Designing a minibinder against a RelE/ParE family toxin

The target is a type II toxin-antitoxin system RelE/ParE family toxin from Nitratireductor.

Target sequence: MALKVKFESADEFKLAWADYGLSEDALSLLKRNIARNPVIGKASKNDPQIRRCRFRQHVVAYTVLDTNLDKGEVVIWLLNVTPAQEPQSALGRWSRRALAGAAWVMRFRRGDLPGDDDDE

Starting binder: NEYREDGIYVDNRSPEELLAIARGLLETIPPERAESARRALELARANRDDPEAFERYFRDFLAAVGEAVRQ

Folding the sequences together gives this model.
């Protein structure tokens, strides 16, 4: 059976990835590693939805946030990244914030939100 | 062996690889929300030698995980 894995990135992840000078080639390798084994990261006891995996000299927080079951897709959100030498409590805090934003985006795309539209 | 059209990573997996991944995914949801996912995984495991039945039950497992995550 083919396993399909789709990646999304929180704004926090994109900004941090760029700020640490990490390349698009490195991002492709990270995605390949996670797609090969979506449970390669360790789930936190306090935040079991959030997995953390070591990538080079950094720790990446990600989650399996949804499945598109008509298509057999596992949707993974890249939430945040921090240097492995730094305290990991900030990664946890900012990753929970990113997870909340990602969950809102997925609910909006599914039509579950009541039209929270500010340009609008 | 991966396929990235539309930004989706596609990789063929053996039933044993899929069952190992599923066990890990099951650990990420609260046990009180996991009954449907557990049941579907048991059915998939019992049918690992029948590709059509395995795929059907594994898709049911992914459905149950997705529902549990969205709660």
């Amino acid at each position: 059976m083919a396993l399909k894995v789709k990646f999304e990135s929180a704004d926090e992840f994109k900004l941090a990835w760029a700020d640490y000078g990490l390349s698009e080639d490195a991002l492709s390798l990270l995605k390949r590693n996670i797609a090969r084994n979506p449970v390669i990261g360790k789930a936190s006891k306090n935040d079991p939805q959030i997995r953390r995996c070591r990538f080079r000299q950094h720790v990446v927080a990600y989650t399996v946030l949804d499945t598109n079951l008509d298509k057999g897709e596992v949707v993974i959100w890249l939430l945040n990244v921090t240097p492995a030498q730094e305290p990991q409590s900030a990664l946890g805090r900012w990753s929970r914030r990113a997870l909340a934003g990602a969950a809102w985006v997925m609910r909006f795309r599914r039509g579950d939100l009541p039209g929270d539209d500010d340009d609008e | 062996n991966e396929y990235r059209e539309d930004g989706i990573y596609v990789d063929n997996r053996s039933p044993e690889e899929l069952l190992a991944i599923a066990r890990g995914l099951l650990e990420t949801i609260p046990p009180e929300r996991a009954e449907s996912a557990r049941r579907a995984l048991e059915l998939a495991r019992a049918n690992r030698d029948d590709p059509e039945a395995f795929e059907r039950y594994f898709r049911d497992f992914l459905a149950a995980v997705g529902e549990a995550v969205r709660q």

All structures and changes in binding described here come from prediction, not from experiment.

1. Q: What does E2Y/I21A do to the starting binder? A: It is predicted to impair binding severely. Binder E2 originally rests against target R32, and I21, in the first helix, against target P38. Alanine may be too short to cover that proline, but the variant cannot be placed reliably on the target, so either substitution could be responsible.

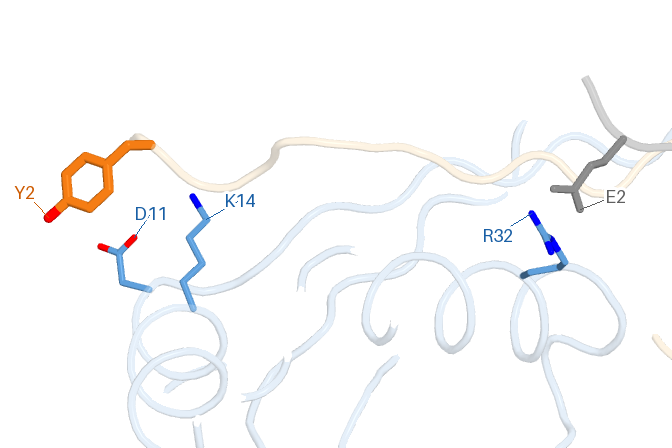
E2Y, overlaid on the earlier design's pose near target D11, K14 and R32, with the old side chain gray, the new one orange and target residues blue. The close-ups each come from a single predicted structure, whose polar contacts are dashed; some don't hold up in repeat predictions, and the text doesn't count them.

2. Q: How does R4K/L25K fare? A: Predicted affinity falls sharply. Binder R4 only grazes the target, whereas L25 lies against target V39 and V64. No dependable binding arrangement emerges. Putting a charged lysine against two valines is the likelier cause, since burying a charge is costly.

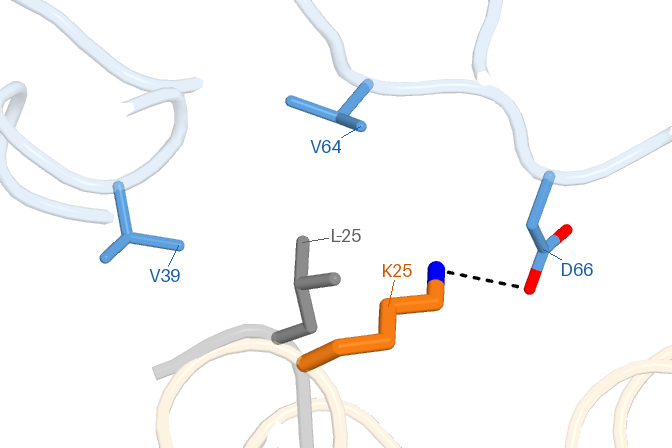
L25K with target V39, V64 and D66.

3. Q: What happens with Y9F/A63L? A: Predicted affinity is essentially unchanged. In the binder's second strand, F9 keeps the tyrosine's backbone hydrogen bond to target V5 and its packing against F7, K31, R32 and A35, suggesting that the hydroxyl is dispensable. Binder L63 reaches target L69 without evident benefit. The starting binder remains the best design so far.

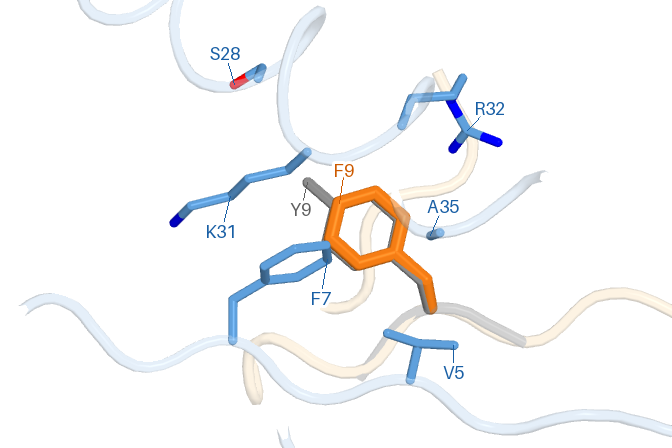
Y9F with target V5, F7, S28, K31, R32 and A35.

4. Q: And with Y9I/L25A? A: Predicted affinity drops steeply, and the model finds no convincing complex. Isoleucine removes the flat ring that lay against target F7, K31, R32 and A35, while alanine shortens the side chain covering V39 and V64. Either loss of nonpolar surface could account for the result.

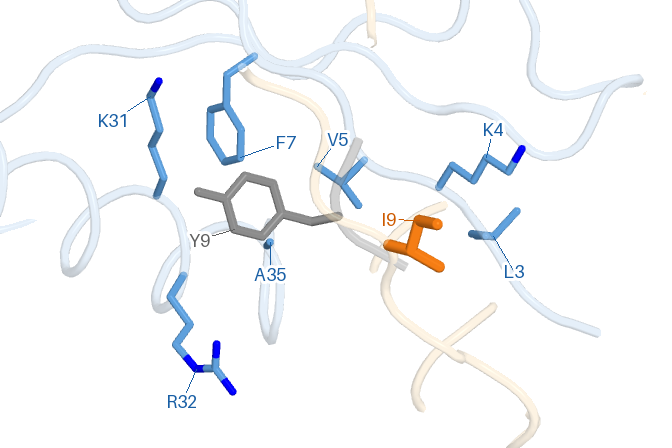
Y9I with target L3, K4, V5, F7, K31, R32 and A35.

5. Q: What is the effect of R13F/G24L? A: The pair is predicted to impair binding greatly. Binder R13 made backbone hydrogen bonds with target M1, A35 and R36, whereas F13 only packs against L3. Binder L24 contacts target P38, V39 and R51 but loses the glycine's backbone hydrogen bond to R51. The binder shifts, with I8 replacing Y9 as the partner of target V5, perhaps because the added bulk does not fit the original arrangement.

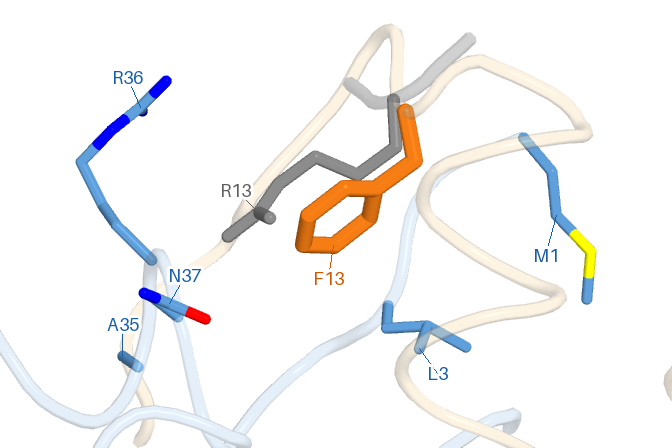
R13F with target M1, L3, A35, R36 and N37.

6. Q: What comes of E55I/R59Y/L62Y, in the third helix? A: Predicted affinity is far lower. Beforehand, binder E55 touches target M1, R59 skims the surface, and L62 both packs against T67 and hydrogen-bonds to it through its backbone. Two tyrosines may crowd this face, but without a trustworthy model of the complex the cause stays open.

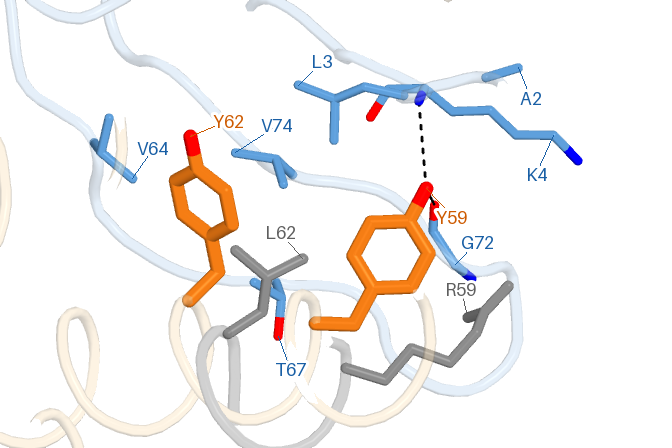
R59Y and L62Y with target A2, L3, K4, V64, T67, G72 and V74.

7. Q: How does I8R/Y9Q/G66T compare? A: It is predicted to impair binding substantially. Binder R8 forms a salt bridge with target E73 but sits near the positive K4. Binder Q9 retains the backbone bond to target V5 and loses all the ring's packing, plausibly the main cost. Binder T66 touches target D66, while binder V69 comes off target L65.

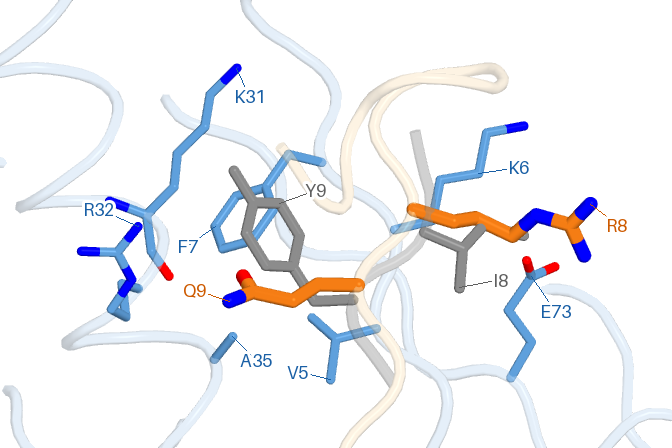
Y9Q and I8R with target V5, K6, F7, K31, R32, A35 and E73.

8. Q: What does I21V/E55M do? A: Predicted affinity falls. Binder V21 still meets target P38, and M55 still meets M1. Elsewhere, binder F58 leaves target M1 as P15 and P51 reach it, and binder V10 leaves target K4. This rearranged packing may be less favorable, though neither substitution can be singled out.

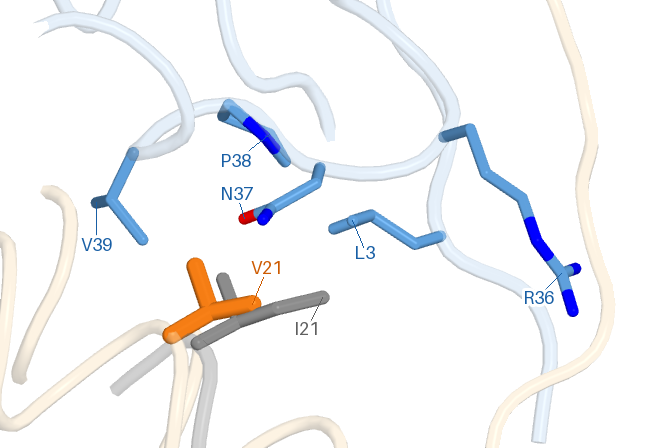
I21V with target L3, R36, N37, P38 and V39.

9. Q: What follows from I8F/D11V? A: Predicted affinity rises. Binder I8 touched only target K6, while F8 spreads across K4, V5, K6 and E73. Binder V11 preserves the backbone hydrogen bond to target L3 and adds packing against A35. Both plausibly bury more surface beside the paired strands, outweighing a lost hydrogen bond from binder R13 to target A35. This becomes the best design so far, and later variants build on it.

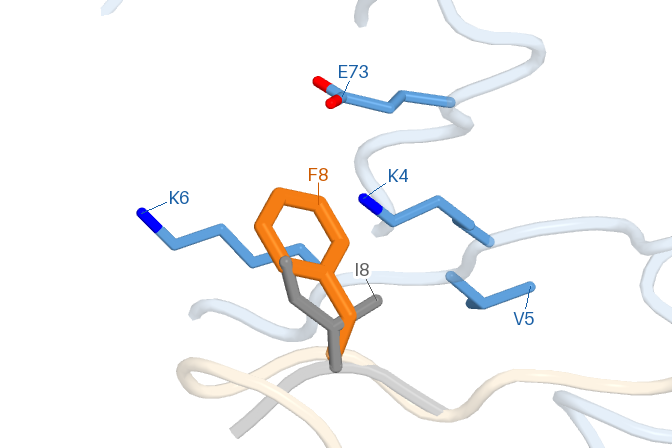
I8F with target K4, V5, K6 and E73.

10. Q: What about R4Y/T28S/L43G? A: It is predicted to improve binding. Binder T28 only brushed the target, whereas S28 hydrogen-bonds to R51 and the backbone of P48, perhaps because the smaller serine positions its hydroxyl more easily. Binder positions 4 and 43 make no lasting target contact before or after, though indirect effects are possible. All three substitutions are carried forward.

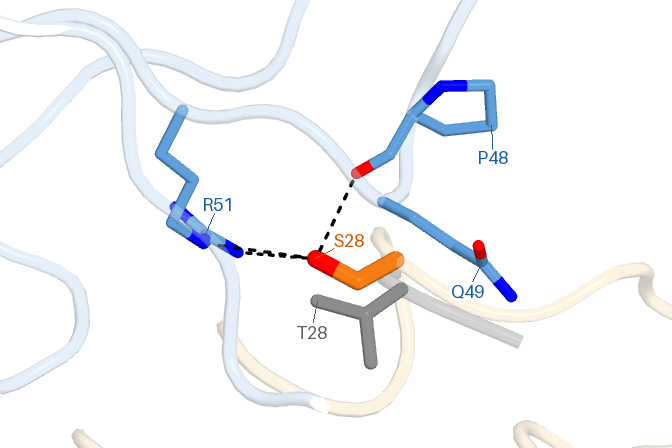
T28S with target P48, Q49 and R51.

11. Q: Where does Y9F/R13H/L25N lead? A: Predicted affinity falls a long way. Binder F9 again keeps the ring's contacts, so suspicion rests on the other two. Binder H13 holds its backbone hydrogen bonds but stops packing against target R36. Binder N25 loses target V64 and sets a polar amide against V39, probably a poor match.

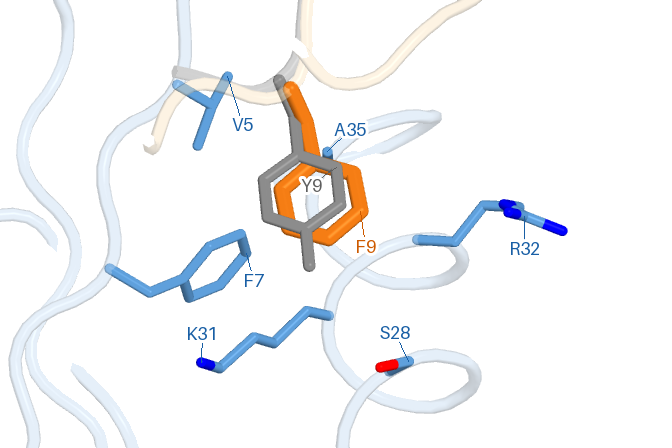
Y9F with target V5, F7, S28, K31, R32 and A35.

12. Q: What is the result of F8S/G24A? A: It is predicted to impair binding. Binder S8 hydrogen-bonds to target E73 and still touches K4, but gives up V5 and K6. Binder A24 keeps the backbone bond to target R51 and adds contact with V39. Losing the broad ring seems the simpler explanation, although alanine may also contribute.

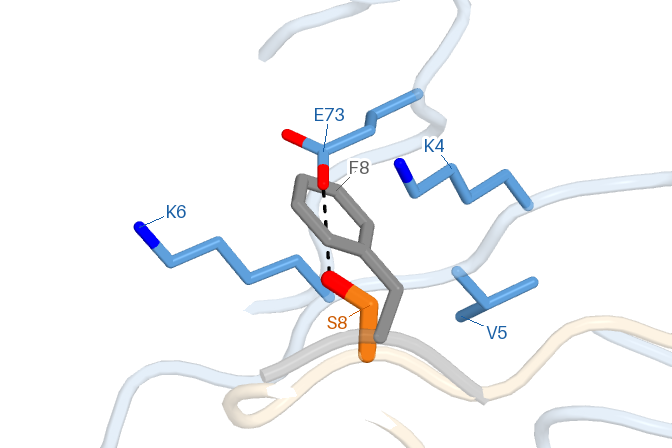
F8S with target K4, V5, K6 and E73.

13. Q: How does R13I/L62I turn out? A: Predicted affinity drops sharply. Binder I13 stays paired with target M1 but exchanges its R36 contacts for packing against L3. Binder I62 retains the leucine's contacts with target T67 and V74. Isoleucine branches close to the backbone and might fit awkwardly at either site, but the contacts do not settle why the drop is so large.

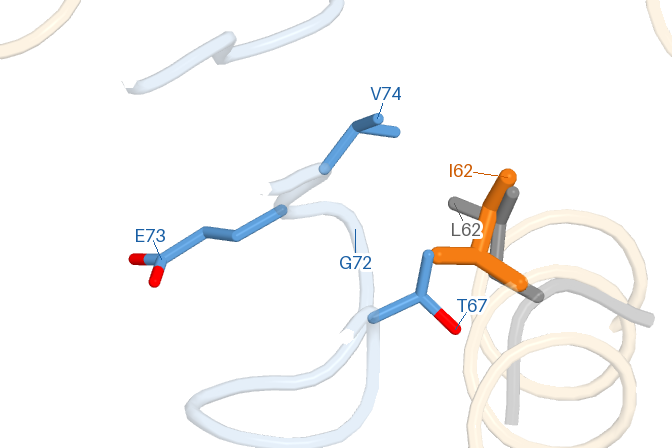
L62I with target T67, G72, E73 and V74.

14. Q: What does L25M/R70Q change? A: Predicted affinity stays about level. Binder M25 remains nonpolar, though it touches the target only lightly. Binder Q70 replaces a salt bridge to target D66 with hydrogen bonds to D66 and R110, and removes a positive charge beside R110. These gains and losses may cancel, and the variant is not kept.

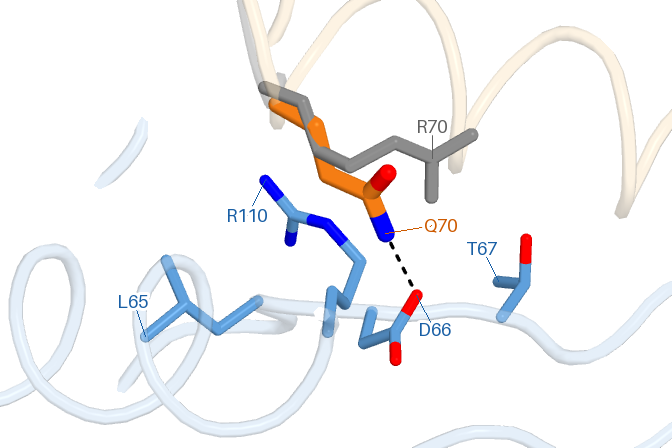
R70Q with target L65, D66, T67 and R110.

15. Q: And E2I/V69A? A: Predicted affinity hardly moves. Binder I2 trades a salt bridge with target R36 for packing against R32 and R36, while A69 largely withdraws from target L65. Neither original contact appears essential, and the best design so far stands.

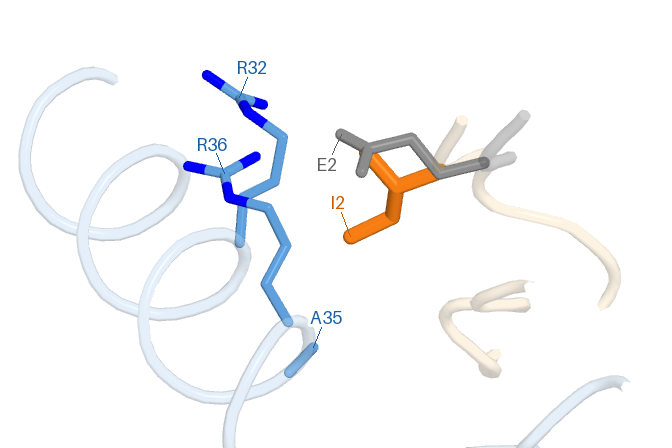
E2I with target R32, A35 and R36.

16. Q: What happens with R13L/N47H? A: Predicted affinity is about the same, so neither substitution is adopted. Binder position 47 stays clear of the target. Binder L13 keeps the backbone bond to target M1 and swaps R36 for L3, much as I13 did. Losing the arginine's contacts is therefore unlikely to explain variant 13 alone, which points toward isoleucine's shape at position 13 or 62.

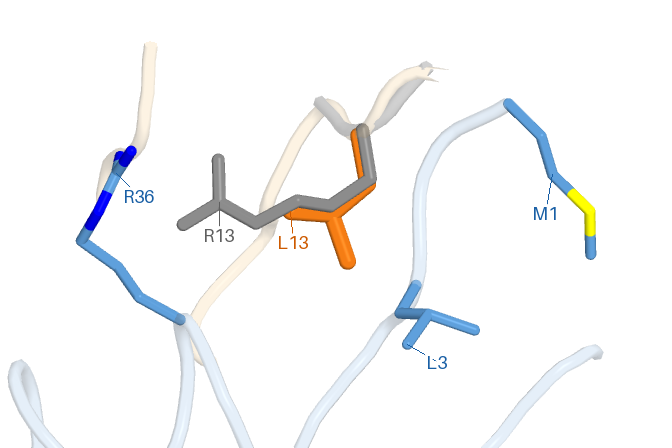
R13L with target M1, L3 and R36.

17. Q: How does F8D/I21L fare? A: Predicted affinity declines. Binder D8 touches target K4 and K6 without forming a salt bridge, and loses V5 and E73. Binder L21 keeps contact with target P38 and V39, while the bridge from binder R70 to target D66 disappears. As with serine, the smaller side chain at position 8 is a plausible cause.

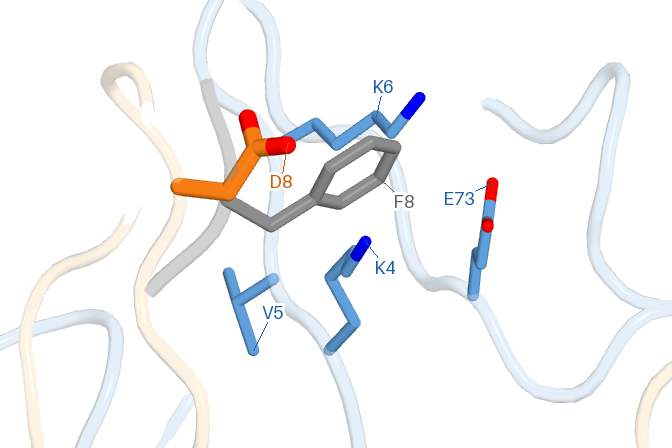
F8D with target K4, V5, K6 and E73.

18. Q: What does R59L/V65W do? A: It is predicted to improve binding. Both positions in the binder's third helix previously made only glancing contact. Now L59 packs against target M1, and W65 against V64 and T67. The added nonpolar contact probably outweighs the lost hydrogen bond between binder S28 and target R51, though each substitution's share is unknown. This becomes the best design so far.

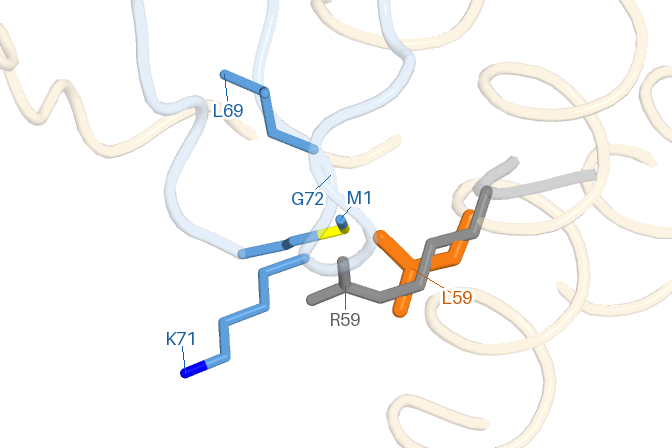
R59L with target M1, L69, K71 and G72.

19. Q: What is the effect of V11I/G24D? A: Predicted affinity falls. Binder I11 makes the same contacts as valine. Binder D24 gains salt bridges with target K42 and R51, but the backbone bond to R51 goes, and binder I21 leaves target P38. A side chain at position 24 may disturb the helix's close approach, offsetting the charge attraction.

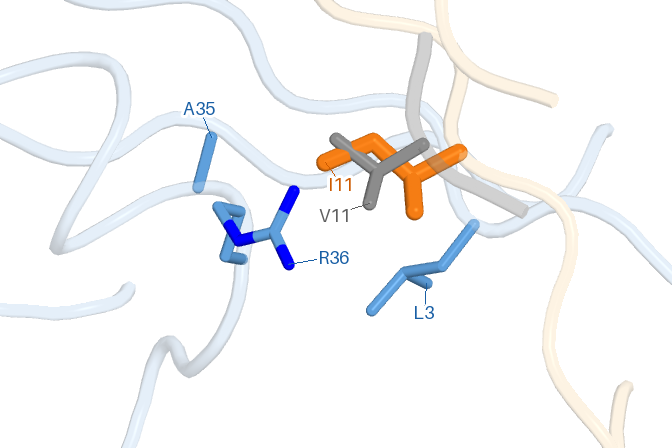
V11I with target L3, A35 and R36.

The best design overall is variant 18, which carries R4Y/I8F/D11V/T28S/L43G/R59L/V65W. Its interface is modelled with confidence, and its predicted affinity is far above that of the starting binder.

Final binder: NEYYEDGFYVVNRSPEELLAIARGLLESIPPERAESARRALEGARANRDDPEAFERYFLDFLAAWGEAVRQ

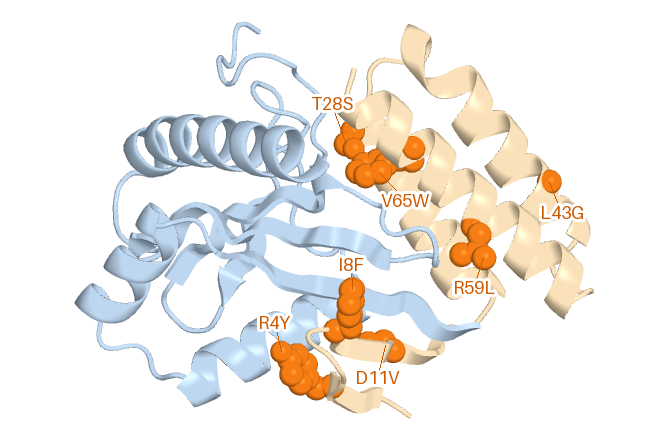
The final complex, with the target pale blue, the binder pale orange and side chains that differ from the start shown as orange spheres.

The predictions favor a binder strand whose positions 9, 11 and 13 pair through the backbone with target V5, L3 and M1. They favor aromatic rings at binder position 8, across target K4, V5, K6 and E73, and at position 9, against F7, K31, R32 and A35. Valine suits position 11, and position 13 accepts arginine or leucine.

In the first helix, the preferred binder residues are isoleucine at 21 against target P38, glycine at 24 beside R51, and leucine or methionine at 25 near V39. In the third, they are leucine at 59 and 62 and tryptophan at 65, which together cover target M1, V64, T67 and V74. Binder positions 2, 69 and 70 appear more tolerant.

The changes to avoid are small or charged residues at binder position 8, loss of the ring at 9, any added side chain at 24, short or polar residues at 25, and probably replacement of L62. Since substitutions always came in groups, these preferences are inferences, but predicted affinity generally follows well-fitted nonpolar packing more closely than new salt bridges.